Substitutions in a minibinder against a peptidyl-prolyl isomerase

The target is a peptidyl-prolyl cis-trans isomerase from Campylobacterota, or possibly one domain of it.

Target sequence: MAIQDNNVVGIEYTVKDAKTGEVIDSNVGQKPLRFITGKGQIIPGLESKIKEMNVGENADVLVQAEEAYGQKDENAVQTLPREQFQGIDLQEGMTLYGQGENGETVQVTVKSFNDNEVTIDFNHPLAGKDLMFTVAIKEVREATPEEVMTGQVQEEEHCGSGSCGCSH

Starting binder sequence: QKYKFYSEEEFLKIMKEYFRRNYRKLKGKEIFKKKKITKRDFIRFLNFNGFPIFSSEFIDKLFKYILSLRNQ

Predicted structure:
Amino acid sequence: MAIQDNNVVGIEYTVKDAKTGEVIDSNVGQKPLRFITGKGQIIPGLESKIKEMNVGENADVLVQAEEAYGQKDENAVQTLPREQFQGIDLQEGMTLYGQGENGETVQVTVKSFNDNEVTIDFNHPLAGKDLMFTVAIKEVREATPEEVMTGQVQEEEHCGSGSCGCSH
Amino acid sequence: QKYKFYSEEEFLKIMKEYFRRNYRKLKGKEIFKKKKITKRDFIRFLNFNGFPIFSSEFIDKLFKYILSLRNQ
Repeated sequence: MAIQDNNVVGIEYTVKDAKTGEVIDSNVGQKPLRFITGKGQIIPGLESKIKEMNVGENADVLVQAEEAYGQKDENAVQTLPREQFQGIDLQEGMTLYGQGENGETVQVTVKSFNDNEVTIDFNHPLAGKDLMFTVAIKEVREATPEEVMTGQVQEEEHCGSGSCGCSH
Repeated sequence: QKYKFYSEEEFLKIMKEYFRRNYRKLKGKEIFKKKKITKRDFIRFLNFNGFPIFSSEFIDKLFKYILSLRNQ
């Protein structure tokens, strides 16, 4: 079955850092990741390859950083006063969360620090990484009009009336 | 421009309180109107609304909390 835009595709995947082989994420043994094609819901380099595949196919897909989460932006690395990090036992590579005055939320990584200052990397955690995906296509179907409109895949849980043997 | 920074554990508490305080407004959102929501639905909601990418462990804890709010 050829995959077209506005299809719901379910995938099983493992993603690794292509350089180190470190597993970043995997849904193997869990419910497939379902997305709607043509909506930008997954990284473009991966979606392009998936659209060439059929149900039951497996593939290894190398996605270079610029086609994944981008290259690191050196301007997103900033040095801030240590006092903004009071009460935190800092470690290099540590993930922190920042909340701005307007309520905005950012995820940052501690790059380095000393007694006076902390150098923070505001880049996406996967920026600068080439990614190796191992994907298996588990499901392909047309998205419903509601799914296309909302951009959200409806699960097959249609049992709302409480009929025999259906619960929660 | 200025940020207040939190450890992951502290920020989880903040996110739980945010959802608890705003749950009534959130019930009106299409994703929360479903009879069941999945963890993936929740992750997509977070991404759509501009929240950062959280670790798997963080998401698991927050999602379990959200489900507990729905069951009350």

The structures and binding effects described here were computed, not measured, and are at best plausible estimates.

1. The first variant changed Pro52 to Asn, in a binder loop where the proline lay against the target's Tyr97, Thr105, Val106 and Gln107. Predicted affinity was about the same, and the starting sequence remained the working design. Asn52 found no lasting contact, but its neighbor Ile53 left the target's His124 for Tyr97, Thr105 and Val106, which may have compensated.

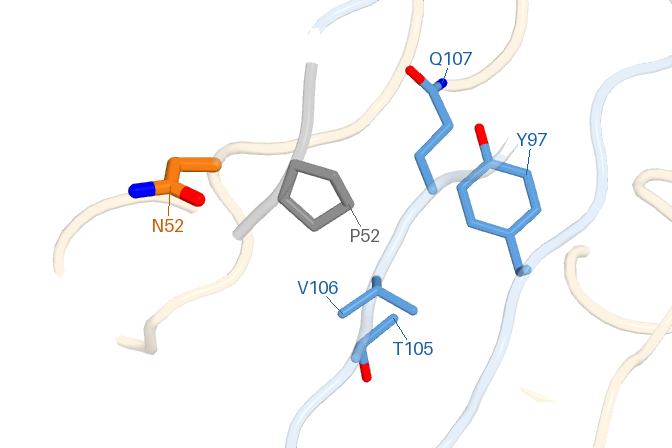
Pro52 to Asn beside target Tyr97, Thr105, Val106 and Gln107, with the old side chain gray, the new one orange and target residues blue. The close-ups each come from a single predicted structure, whose polar contacts are dashed; only those that persist from model to model count as bonds in the text.

2. Binder Lys35, a loop residue with no persistent target contact, was changed to Ile. The variant was predicted to bind no better or worse, and Lys35 stayed. Isoleucine also failed to engage the target, so its hydrophobic surface apparently had nothing to cover.

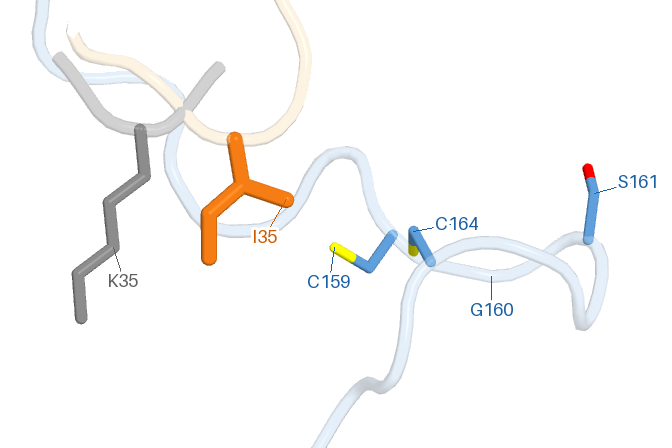
Lys35 to Ile, with target Cys159, Gly160, Ser161 and Cys164.

3. The next substitution was Ile53 to Tyr. This binder loop residue packed against the target's His124 and hydrogen-bonded through its backbone to Gln107. Predicted affinity increased, and the variant became the working design. Tyr53 preserved both interactions and also reached the target's Pro125. Aromatic rings stack well against histidine and proline, so the longer, flatter side chain probably covered this loop more fully.

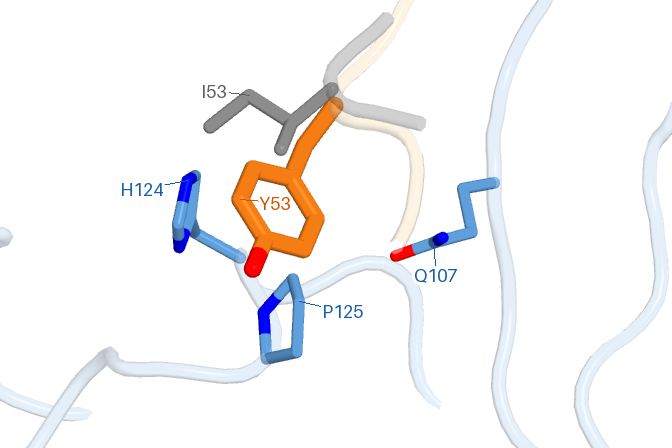
Ile53 to Tyr, with target Gln107, His124 and Pro125.

4. Lys34, in a binder loop that grazed the target's Gln152, was changed to Gln. Predicted affinity held steady, and the substitution was dropped. Glutamine brushed the same residue, suggesting that the positive charge contributed little. Elsewhere, the backbone hydrogen bond from binder Tyr3 to target Gln84 disappeared at no evident cost.

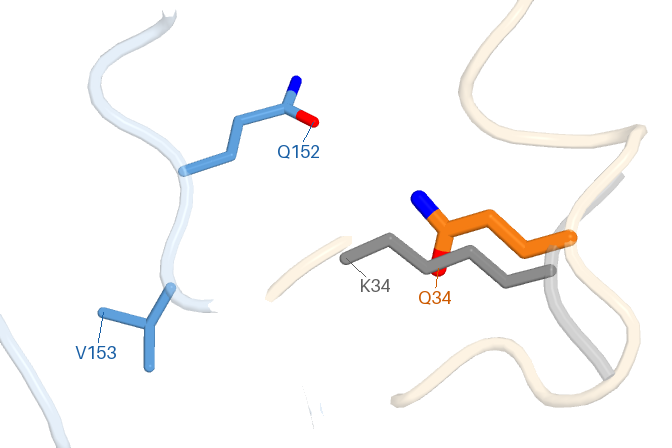
Lys34 to Gln, with target Gln152 and Val153.

5. Changing Thr38 to Ser removed a methyl group from a binder loop position that had no stable contact with the target. Predicted binding was essentially unaltered, and threonine was retained. Serine made no stable contact either, as might be expected of a small change outside the interface.

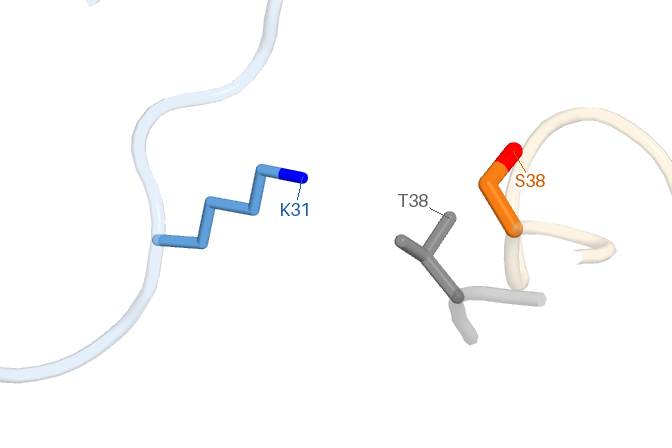
Thr38 to Ser, with target Lys31.

6. Arg44, in the binder's second helix, hydrogen-bonded to the backbone of the target's Gly151. Changing it to Met left predicted affinity much as it was, and the working design kept arginine. Methionine had no regular partner on the target, and the bond between binder Tyr3 and target Gln84 was again missing. Neither hydrogen bond seemed essential, perhaps because water can satisfy exposed polar groups about as well.

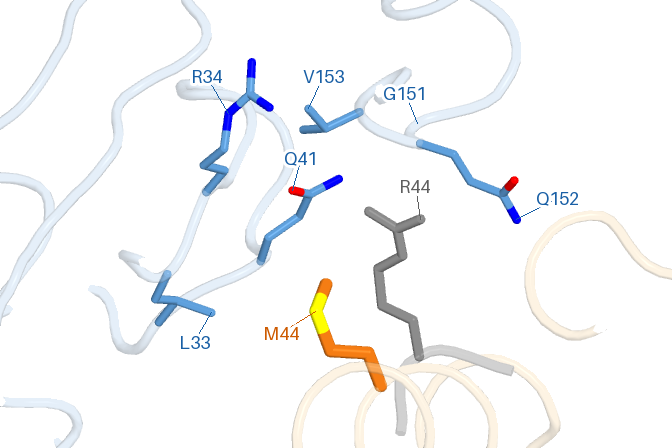
Arg44 to Met, with target Leu33, Arg34, Gln41, Gly151, Gln152 and Val153.

7. Binder Tyr3 was changed to Phe. The tyrosine, in a loop near the N-terminus, rested on the target's Gly98, Gln99, Gly100, Val106 and Phe122, with its backbone bonded to Gln84. The variant was predicted to bind about equally well and was not adopted. Phe3 kept all these contacts and added the target's Glu104, so the hydroxyl group appeared dispensable.

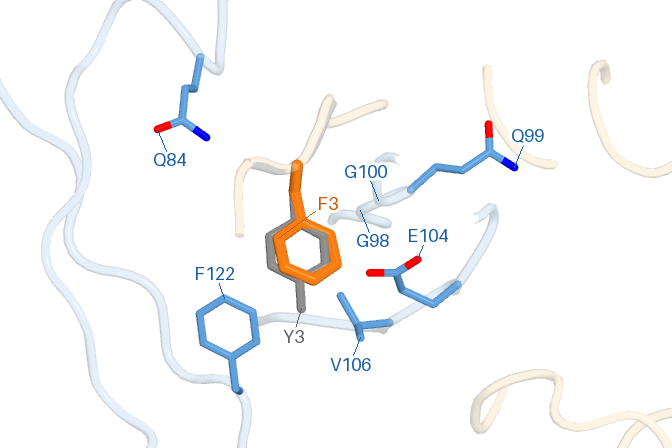
Tyr3 to Phe, with target Gln84, Gly98, Gln99, Gly100, Glu104, Val106 and Phe122.

8. The same exchange, Tyr6 to Phe, was made in the binder's first strand, where the backbone was hydrogen-bonded to that of the target's Tyr97. No appreciable change in affinity was predicted, and Tyr6 remained. The bond survived, presumably because pairing between strands uses main-chain atoms that both residues share.

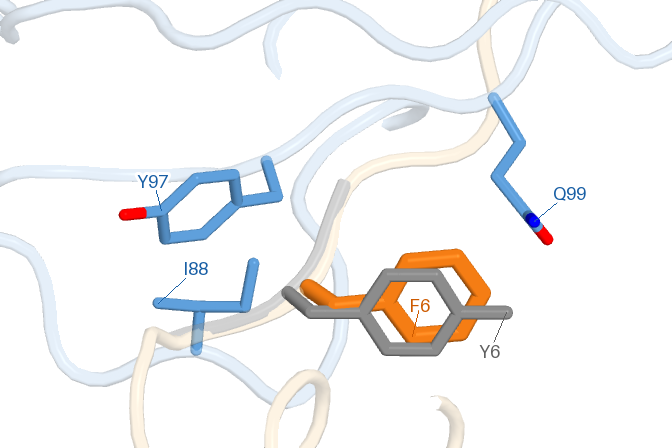
Tyr6 to Phe, with target Ile88, Tyr97 and Gln99.

9. Binder Arg44, with its hydrogen bond to the backbone of target Gly151, was next changed to Ile. Predicted affinity again stayed level, and the variant was set aside. Ile44 only skimmed the target's Gln41 and Gly151. Like methionine, it suggested that this position offered little to gain from a hydrophobic side chain.

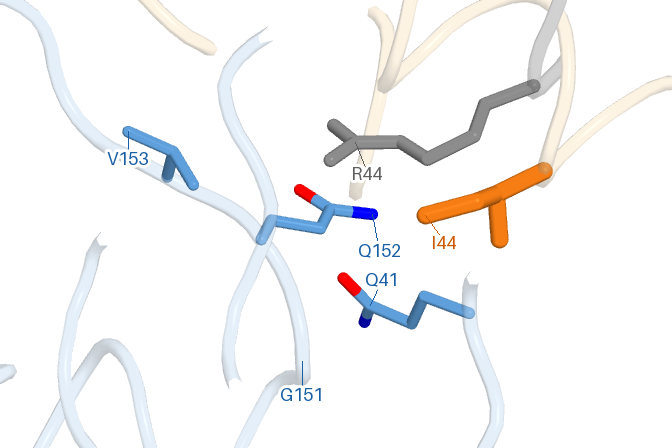
Arg44 to Ile, with target Gln41, Gly151, Gln152 and Val153.

10. Ser68 to Lys placed a positive charge in the binder's third helix, where serine had no consistent target contact. The two versions were predicted to bind alike, so serine was kept. Lysine made no such contact either and was probably too distant to matter.

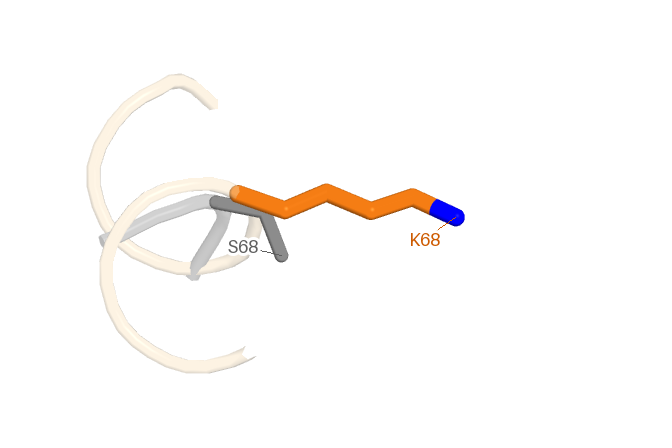
Ser68 to Lys, with no target residue near enough to be drawn.

11. Phe5, in the binder's first strand, was changed to Ile. Its ring had occupied a largely hydrophobic site formed by the target's Leu80, Gln84, Phe85, Gly98, Val108 and Ile120. Predicted affinity decreased, and Phe5 was retained. Ile5 touched Gln84, Phe85 and Leu96 but no longer reached the rest of the site. Binder Glu30 gained contact with target Gln152, while Tyr3 lost its bond to Gln84. Because that bond had been lost harmlessly before, the likelier cause was that the shorter, branched side chain underfilled the site.

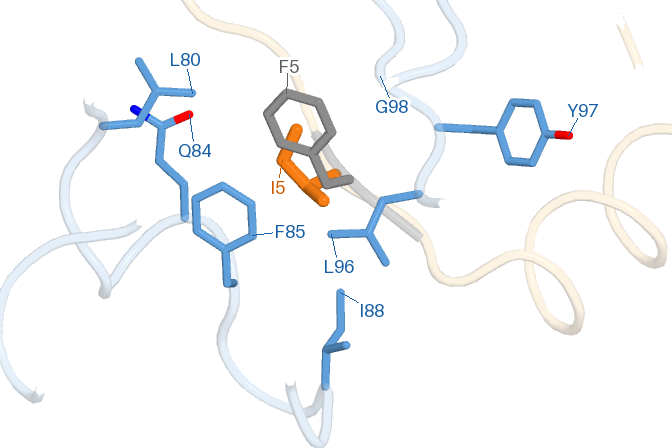
Phe5 to Ile, with target Leu80, Gln84, Phe85, Ile88, Leu96, Tyr97 and Gly98.

12. Glu8 of the binder's first helix, which both lay against and hydrogen-bonded to the target's Tyr97, was changed to Ile. The variant's predicted binding matched that of the working design, which stood. Ile8 packed against target Thr95 and Tyr97, and binder Phe58 also met Tyr97. This added packing may have offset the loss of the glutamate's hydrogen bond and of those from binder Tyr3 and Tyr53 to target Gln84 and Gln107, respectively.

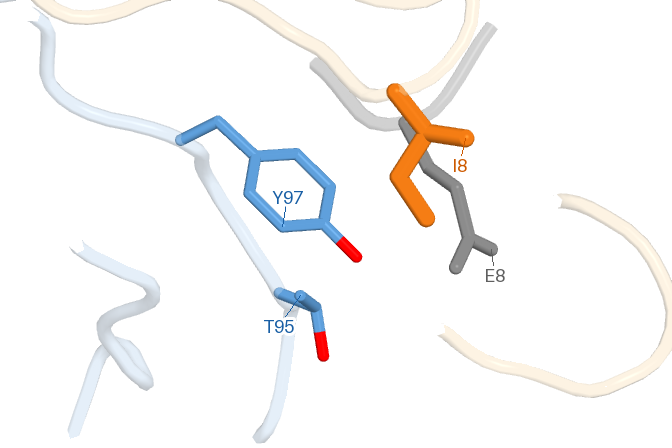
Glu8 to Ile, with target Thr95 and Tyr97.

13. Phe5 to Tyr added a hydroxyl to the binder ring seated among the target's Leu80, Gln84, Phe85, Gly98, Val108 and Ile120. Predicted affinity scarcely moved, and phenylalanine stayed. Tyr5 gave up Gln84 and Ile120 but held the others, including Leu80, Gly98 and Val108, which isoleucine had missed. Binder Phe58 picked up target Tyr97, and the Tyr3 bond to Gln84 lapsed. Taken together, the variants at position 5 suggested that the site needed the reach of an aromatic ring.

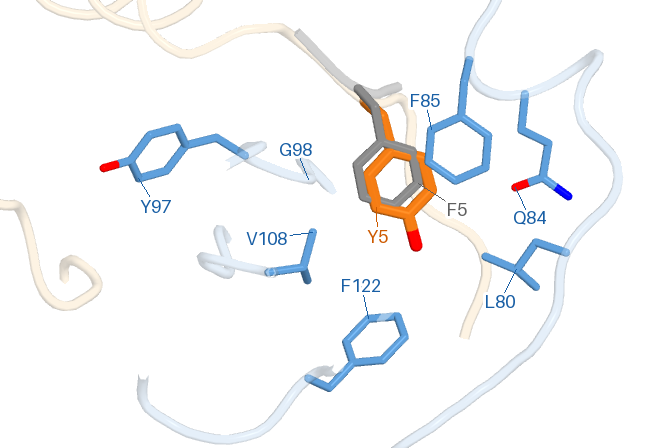
Phe5 to Tyr, with target Leu80, Gln84, Phe85, Tyr97, Gly98, Val108 and Phe122.

14. Phe11, in the binder's first helix, leaned on the target's Tyr97 and Thr105 and was changed to Ser. This variant was predicted to bind far worse and was discarded. The complex could no longer be modelled reliably, so no new contacts could be assigned. A small polar residue presumably left Tyr97 less well covered, and it may also have loosened the binder's own core.

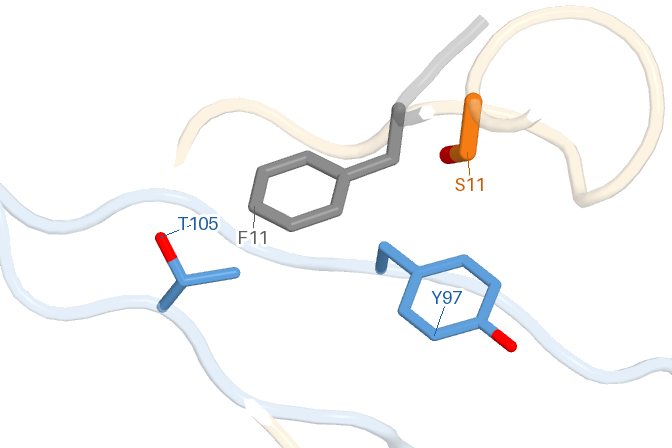
Phe11 to Ser, with target Tyr97 and Thr105.

15. Arg40, in the binder's second helix, was changed to Phe. The arginine had hydrogen-bonded to the target's Gln41 and to the backbone of its Arg34. Predicted affinity increased sharply, and the variant, which also carried Tyr53, became the working design. Phe40 settled against the target's Leu33, Phe35, Gln41 and Ile42. Binder Lys34 and Arg44 now packed against target Gln152 and Gln41, respectively, and binder Ser56 formed a hydrogen bond to target Asp25. Burying a ring in this mostly nonpolar patch was probably worth more than the arginine's hydrogen bonds, and it may have steadied the surrounding interface.

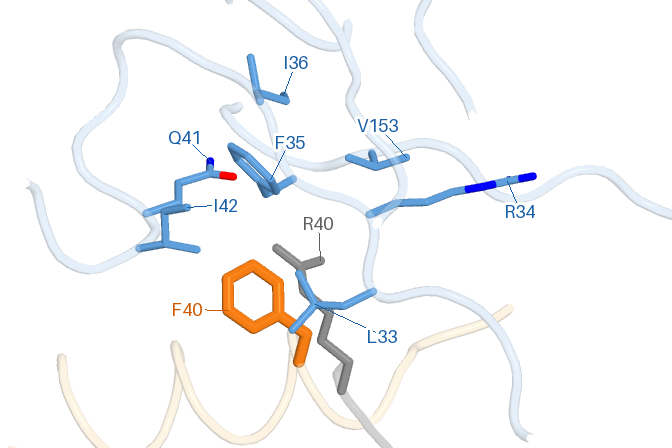
Arg40 to Phe, with target Leu33, Arg34, Phe35, Ile36, Gln41, Ile42 and Val153.

16. Lys2 to Phe altered a residue in the binder's N-terminal loop that had only glancing contact with the target's Gln84, Gln99, Gly100 and Glu101. Binding was predicted to be comparable, and Lys2 was kept. The ring did rest against Gln84 and Glu101, but these polar residues probably offered little hydrophobic surface to bury.

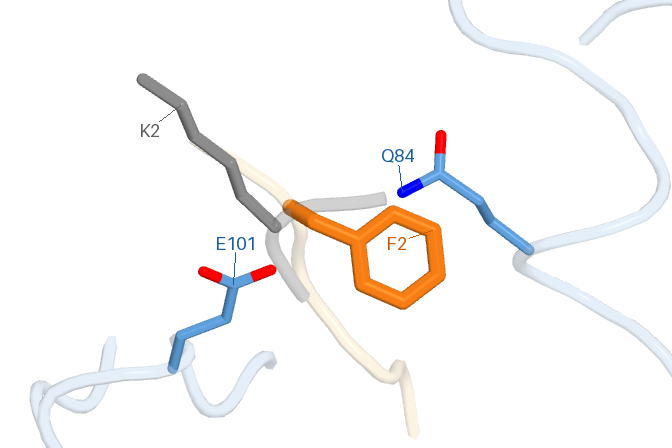
Lys2 to Phe, with target Gln84 and Glu101.

17. Lys36 to Glu reversed the charge of a binder loop residue lying against the target's Glu155. Predicted affinity neither rose nor fell appreciably, and the working design was unchanged. Glu36 formed a salt bridge with the target's Lys31 instead. Binder Gln1 gained a hydrogen bond to target Glu104, while binder Lys34 lost its packing against Gln152. With an oppositely charged partner available to either residue, the exchange may have been an even one.

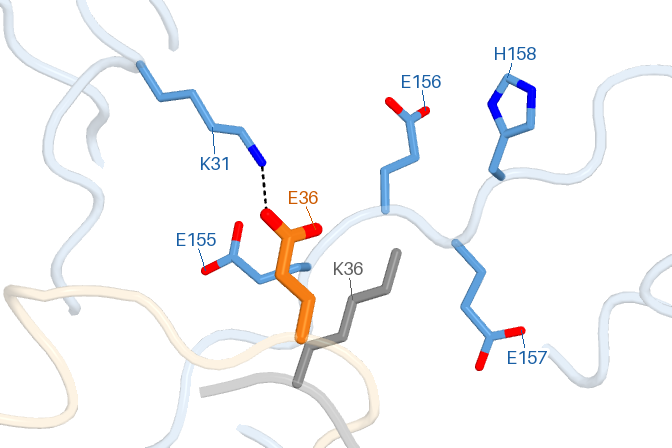
Lys36 to Glu, with target Lys31, Glu155, Glu156, Glu157 and His158.

18. Binder Tyr3, whose ring covered the target's Gly98, Gln99, Gly100, Val106 and Phe122, was changed to Ser. A large decrease in affinity was predicted, and tyrosine was retained. Ser3 made only faint contact with target Gln84. The target's Gln99 also lost its backbone pairing with binder Lys4 and its packing against Tyr6 and Phe11, although binder Phe5 gained a backbone bond to Gln84. Since phenylalanine had been tolerated here, the ring was probably what mattered, both covering the target and holding the adjoining strand in place.

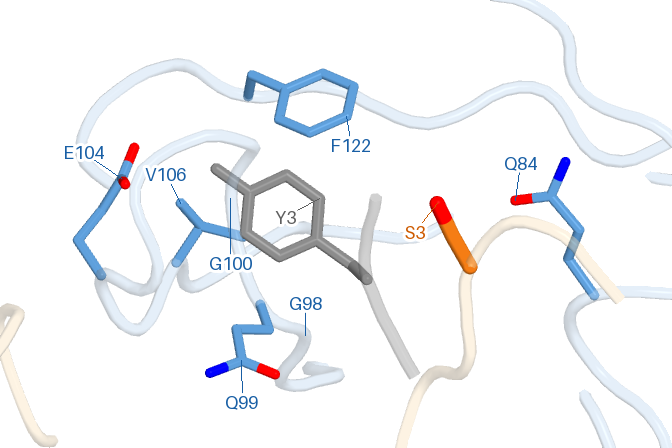
Tyr3 to Ser, with target Gln84, Gly98, Gln99, Gly100, Glu104, Val106 and Phe122.

The best design overall was variant 15, which combined Ile53 to Tyr with Arg40 to Phe. It was predicted to bind far better than the starting design, and its interface was modelled with confidence.

Final binder sequence: QKYKFYSEEEFLKIMKEYFRRNYRKLKGKEIFKKKKITKFDFIRFLNFNGFPYFSSEFIDKLFKYILSLRNQ

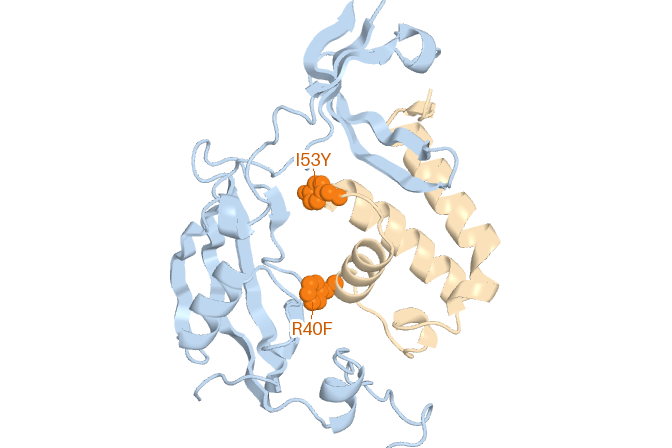
The whole final complex, with the target pale blue, the binder pale orange and the side chains that differ from the start as orange spheres.

The predictions favor a binder that pairs with the target's strand and sets aromatic rings into nearby nonpolar sites. The backbones of binder Lys4 and Tyr6 pair with target Gln99 and Tyr97. Alongside them, position 3 takes Tyr or Phe against target Gly98 to Gly100, Val106 and Phe122, and position 5 takes Phe or Tyr among Leu80, Phe85 and Val108. Phe11 covers the target's Tyr97 and Thr105, although serine was the only alternative tested there.

Further rings extend the predicted interface. Phe40, which gave the largest gain, suits the patch of target Leu33, Phe35 and Ile42. Tyr53 lies along the target's His124, Pro125 and Leu126 while its backbone bonds to Gln107.

The substitutions to avoid are those that remove these rings, particularly serine at positions 3 and 11 and isoleucine at position 5. Those tried at binder positions 2, 8, 34, 35, 36, 38, 44, 52 and 68 made little predicted difference, whether they altered charge, hydrogen bonding or hydrophobicity. On this target, the predictions favor an added aromatic ring where there is a nonpolar surface for it to cover.